Q: The target is a bacterial response regulator receiver protein: MPKFPLKRVMYIEDEPDIRSIVQIALEKIGGLTVTTCGSGRETIGLALDFNPDLILLDVMMPDMDGFAVLQAIRSLPQLVNVPVVFVTAKTQSHEIDQYKEEGISDIITKPFDPVALPKIINDIWEKIYE

The starting minibinder is: DLFRELLRFHRRWFQDISDSFSEFIDRAIREEEEIRRRGGDDSREKLRELRRKVERYLKLFRRLFEEAIKTFLKFLEKRRRRRRRR

Computed backbone of the complex, before any changes:
């Protein structure tokens, strides 16, 4: 069981309409405090200001790959322990194994039901701290 | 008042979905106009891709509206049960 309930979620996604849909779902259905980011470049500054409990990271962003964003997060003491969950459109089993070797906490595949997303990430949160 | 605050919460939820939907439709309209204005050999495929995206996002917005309505109806049912038990 985690020491505290999941509260602060940062979602990194380049499509503005998906960002809005996910933010609405996590806030209204999940009761979470959410910030979103449309650019890998802005991620570190926003994460430091927001201090997330969990980061959802789309690995398919065109201006920065998700592994580069992950490495930047892991290089900072303030963020190194924040769980990162990859969101990706296509995963083969060997790609999933590779992702987990890079130190992510879990993977969420697209397409996902935005209504189900708060439960999905809450279940991941609880599993991380088992 | 708890009831008033829940009514305001649901009003805001519907407004947020509606605003996001309007922005999505505006972006789709602008993209369609740009594809037609540029023309070119690939404009039919680009319009087909846009239509698929619109269909996909409409399903997501429908899902959000359905959940907002379902949650509001559950709230009203709970209030009716409490009034009957008085």
């Amino acid at each position: 069981m985690p020491k505290f309930p999941l509260k602060r979620v940062m979602y990194i996604e380049d499509e503005p309409d998906i960002r809005s849909i996910v933010q609405i779902a996590l806030e209204k259905i999940g009761g979470l405090t959410v910030t979103t980011c449309g650019s890998g470049r802005e991620t570190i500054g926003l994460a430091l200001d927001f201090n997330p409990d969990l980061i959802l990271l789309d690995v398919m962003m065109p201006d920065m790959d998700g592994f580069a964003v992950l490495q930047a997060i892991r290089s900072l003491p303030q963020l190194v322990n924040v769980p990162v969950v990859f969101v990706t459109a296509k995963t083969q089993s060997h790609e999933i194994d590779q992702y987990k070797e890079e130190g992510i906490s879990d993977i969420i595949t697209k397409p996902f039901d935005p209504v189900a997303l708060p439960k999905i990430i809450n279940d991941i949160w609880e599993k991380i701290y088992e | 008042d708890l009831f008033r605050e829940l009514l305001r919460f649901h009003r805001r939820w519907f407004q947020d979905i509606s605003d996001s939907f309007s922005e999505f439709i505006d972006r789709a309209i602008r993209e369609e106009e740009e594809i037609r204005r540029r023309g070119g050999d690939d404009s039919r495929e680009k319009l087909r891709e846009l239509r698929r995206k619109v269909e996909r996002y409409l399903k997501l917005f429908r899902r959000l509206f359905e959940e907002a309505i379902k949650t509001f109806l559950k709230f009203l049912e709970k209030r009716r049960r409490r009034r009957r038990r008085r």

A: All structures and binding changes here are computed predictions, not measurements.

Q: Is predicted binding preserved, improved, or reduced following W13F in the binder?

A: Improved. Tryptophan, on the binder's first helix, lies against target K28 and I29. Phenylalanine keeps both and adds I24, so the smaller ring may fit this largely nonpolar patch better. Binder S20 also gains a hydrogen bond to target S20. This variant becomes the baseline.

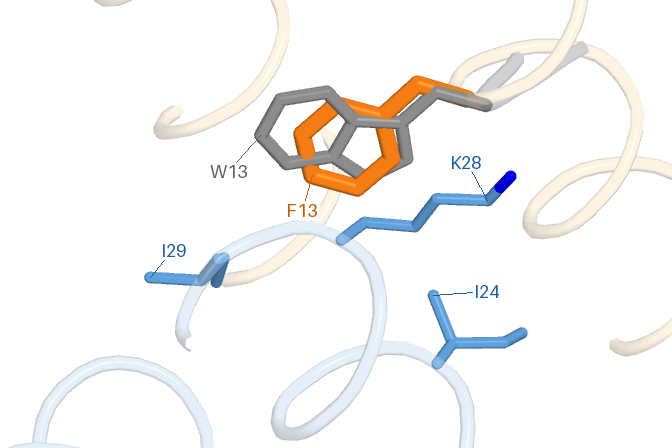
W13F with target I24, K28 and I29, showing the old side chain in gray, the new in orange and target residues in blue. Dashes in these pictures mark polar contacts in a single prediction; the discussion ignores those that don't recur across predictions.

Q: Does predicted binding rise after F13W+R27I?

A: No, it falls sharply, with no reliable placement of the binder. Tryptophan already docks in the starting design, which implicates R27I. Isoleucine cannot replace the arginine's salt bridge to target D17, next to its contact with P16.

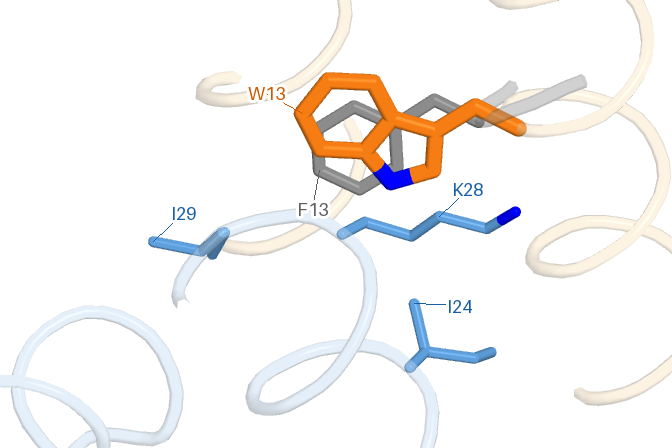
F13W beside target I24, K28 and I29.

Q: How would you classify the expected effect of F24Q+F61W on binding?

A: A large decrease. Glutamine still meets target D17, while tryptophan, on the second helix, spreads from target I21 onto S20 and I24. The serine hydrogen bond disappears, as does a salt bridge from binder K53 to target E15. The bulkier ring may shift the binder, but either substitution could be responsible.

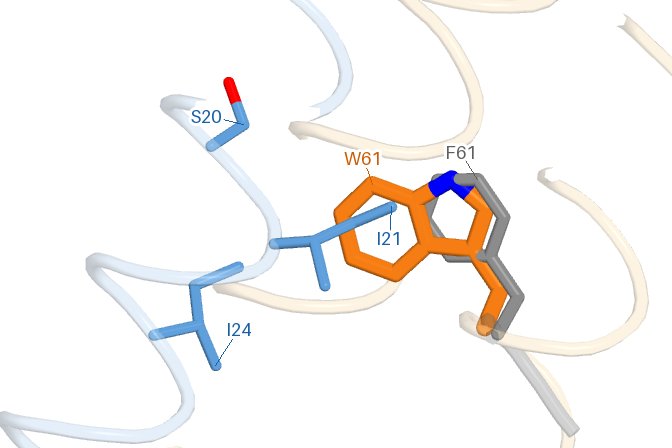
F61W with target S20, I21 and I24.

Q: Is modelled binding preserved, improved, or reduced with F9L+F13V?

A: Greatly reduced. Binder F9 rests on target K28, and F13 on I24, K28 and I29. Neither replacement holds a steady contact, and binder D16 and S20 lose contacts too. The smaller side chains probably cannot span the gap.

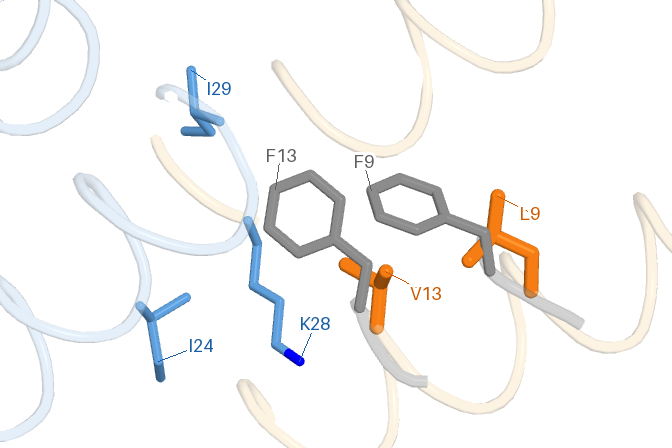
F9L and F13V near target I24, K28 and I29.

Q: Determine whether predicted binding rises after D16T+L60P.

A: No, it drops steeply, and the binder's position becomes uncertain. Binder D16 normally touches target I24 and pairs with K28, while L60 covers target I21 and P114. Threonine removes the charge and proline tends to disrupt helices, so both are plausible causes.

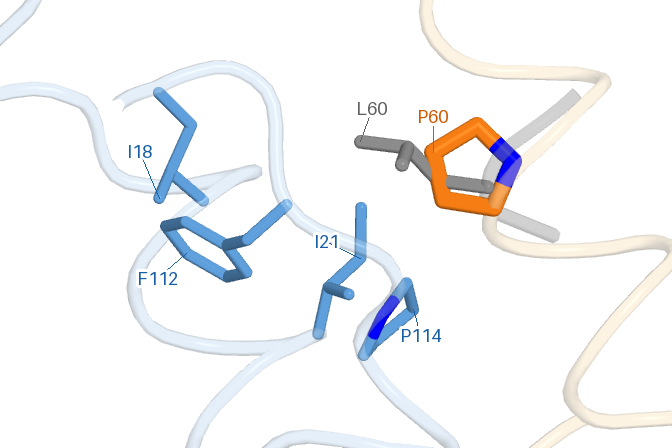
L60P near target I18, I21, F112 and P114.

Q: Is binding expected to increase, decrease, or stay unchanged with E23Y+K53L?

A: It is expected to decrease greatly. Binder position 23 only grazes target D17 with either side chain. Leucine gives up the K53 salt bridge to target E15, and binder R27 slips off target P16. The lost charge pair is a likely contributor, though it is not isolated here.

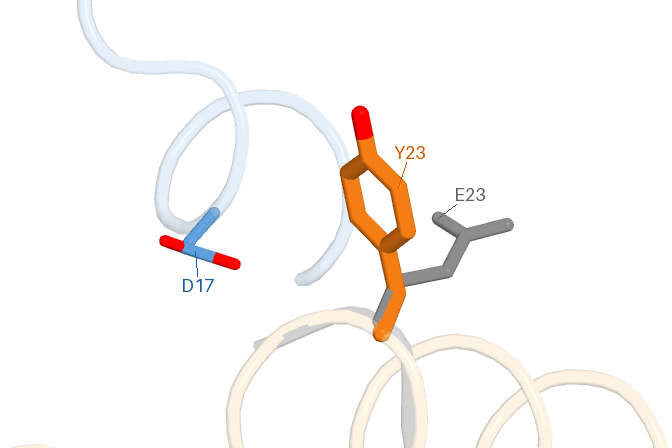
E23Y beside target D17.

Q: Does K53E preserve, improve, or reduce predicted binding?

A: It reduces it greatly. The salt bridge to target E15 gives way to neighbouring negative charges. Repulsion probably outweighs a new contact between binder Y57 and target I21.

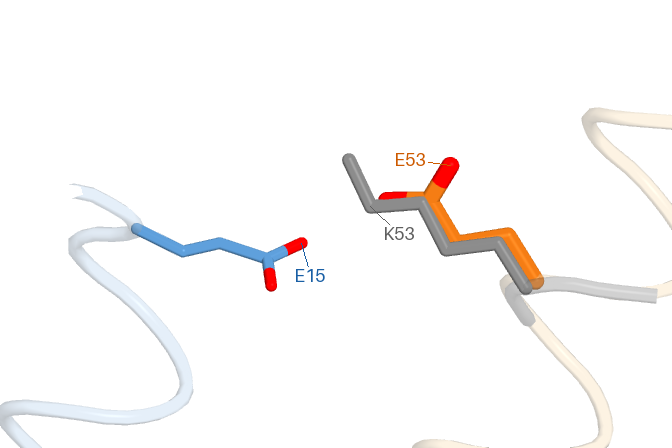
K53E beside target E15.

Q: Does modelled binding rise with F9N+L60P?

A: No, it falls. Asparagine loses the phenylalanine's contact with target K28. Proline still touches target I21 and P114, so it does not always prevent docking. Lost packing or helix strain could explain the decline.

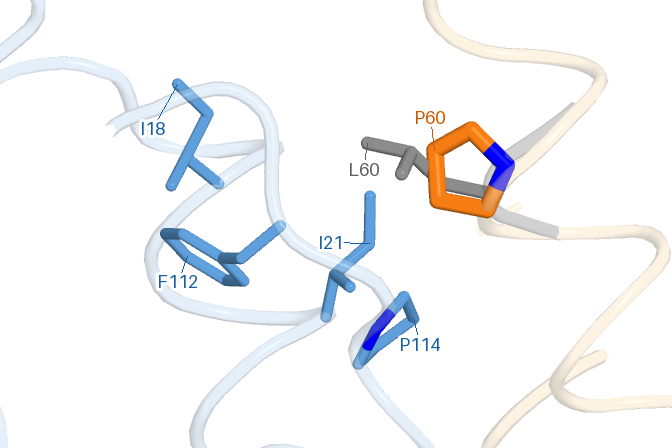
L60P with target I18, I21, F112 and P114.

Q: Classify the predicted effect of F13L on binding.

A: Decreased. Leucine retains target K28 but loses I24 and I29. Being nonpolar is apparently insufficient here: phenylalanine seems to have the reach and shape to cover the patch.

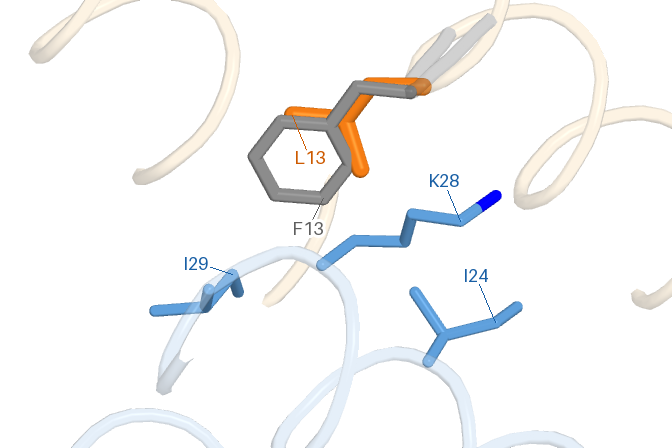
F13L near target I24, K28 and I29.

Q: Is predicted binding preserved, improved, or reduced following Y57N+T71M?

A: Improved. Tyrosine rests on target D17 and I18, whereas asparagine hydrogen-bonds to E15. Binder R56 takes over the E15 salt bridge from K53, and binder L64 leaves target P114. Methionine brushes target K28 and I29, where threonine has no steady contact. Better polar pairing around E15 may help, but neither substitution can be credited alone. Both enter the baseline.

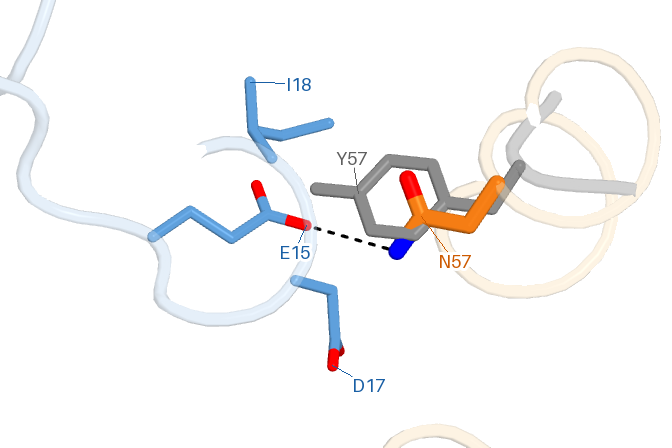
Y57N with target E15, D17 and I18.

Q: Does predicted binding rise after F9H+L60M?

A: No, it stays about flat. Histidine loses target K28, while flexible methionine keeps target I21 and P114 and adds I18 and F112. The changes may offset each other, or both may matter little. Neither is kept.

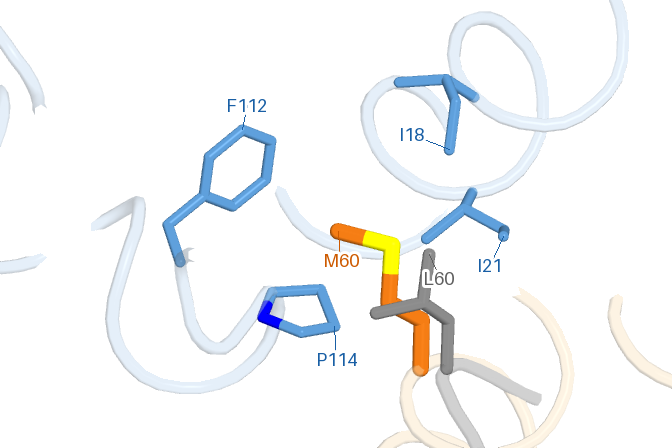
L60M with target I18, I21, F112 and P114.

Q: How would you classify the expected effect of D19N on binding?

A: Essentially unchanged. Neither side chain at this first-helix position steadily touches the target, which probably explains why removing the charge matters little. The baseline keeps D19.

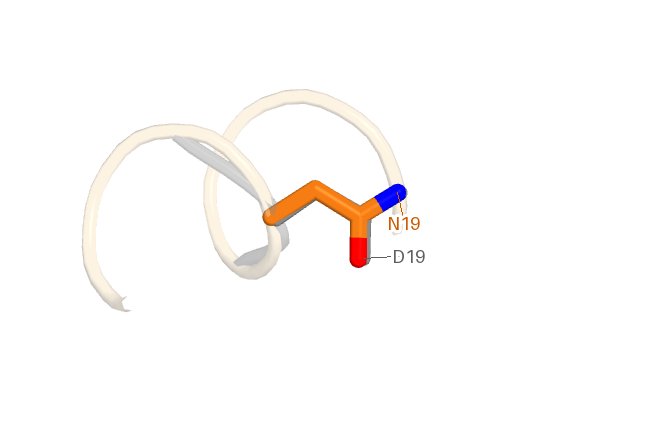
D19N, with no target residue close enough to be drawn.

Q: Is modelled binding preserved, improved, or reduced with L64A?

A: Greatly reduced. Leucine, on the binder's second helix, sits against target I21, I24 and A25, while alanine reaches only I21. This likely leaves a hollow in the hydrophobic centre of the interface.

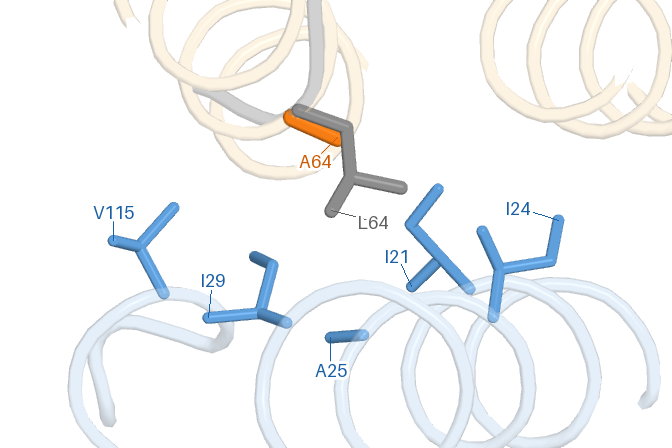
L64A with target I21, I24, A25, I29 and V115.

Q: Determine whether predicted binding rises after F24W+K53L.

A: No, it falls. Tryptophan meets target D17 just as phenylalanine does, and leucine only skims target E15, which lysine lies against. Binder R56 and N57 gain contacts with target I18 and D17 respectively, so the contacts do not clearly explain the loss.

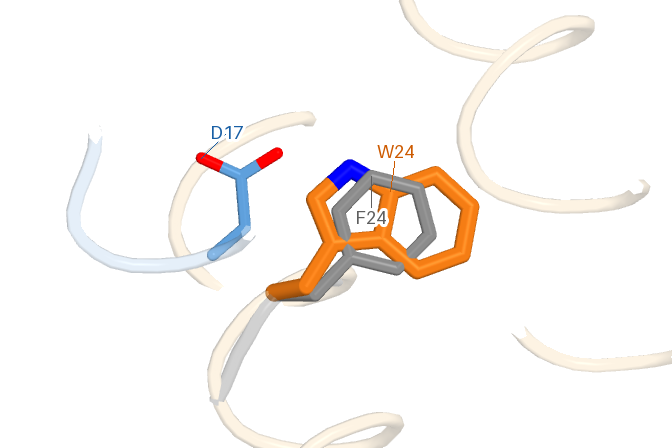
F24W beside target D17.

Q: Is binding expected to increase, decrease, or stay unchanged with F13L+L64F?

A: A large decrease is expected, with no dependable docked arrangement. Binder F13 and L64 both cover target I24 in the baseline. F13L is already unfavorable alone, and a rigid ring at 64 may add crowding around target I21 and A25.

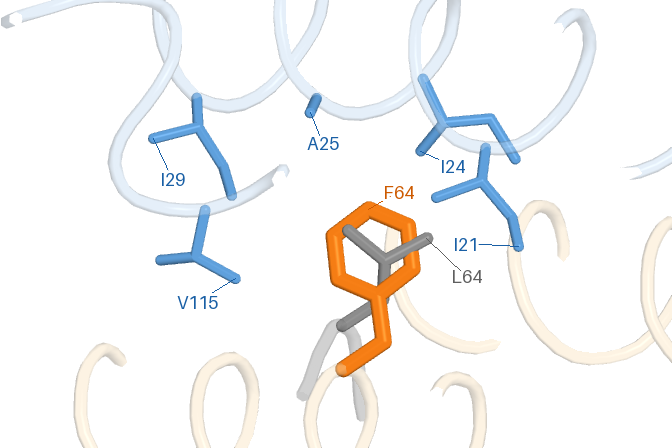
L64F near target I21, I24, A25, I29 and V115.

Q: Does L60M+R63K preserve, improve, or reduce predicted binding?

A: It roughly preserves it. Methionine again extends to target I18 and F112. Lysine maintains the arginine's salt bridge to target D113 but loses P114 and V115. Keeping the nonpolar character at 60 and the charge at 63 may be enough. The baseline stays.

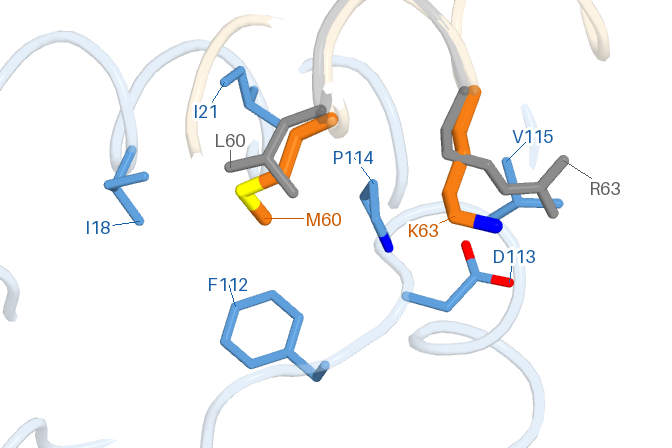
L60M and R63K with target I18, I21, F112, D113, P114 and V115.

Q: Which design is best overall?

A: W13F+Y57N+T71M, predicted to bind far better than the start, with a confidently modelled interface: DLFRELLRFHRRFFQDISDSFSEFIDRAIREEEEIRRRGGDDSREKLRELRRKVERNLKLFRRLFEEAIKMFLKFLEKRRRRRRRR

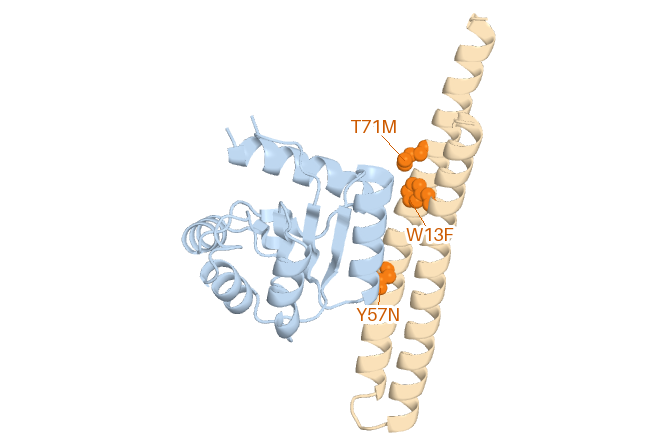
The final complex, with the target pale blue, the binder pale orange and side chains that differ from the start as orange spheres.

Q: What does this target want from a binder?

A: The predictions favor well-fitted hydrophobic side chains across target I21, I24, A25, I29 and P114. Single substitutions support phenylalanine at binder 13 over tryptophan or leucine, and leucine at 64 over alanine. Binder F61 and L60 complete this patch, with methionine apparently tolerated at 60.

Around it, they favor complementary polar groups: binder R27 at target D17, D16 at target K28, arginine or lysine at 63 facing target D113, and K53, R56 and N57 around target E15. Much of this evidence comes from paired substitutions and is less certain.

They disfavor a negative charge at binder 53 and smaller side chains at 13 or 64. More tentatively, they argue against proline at 60, losing the charge at 27 or 53, and added bulk at 61 or 64.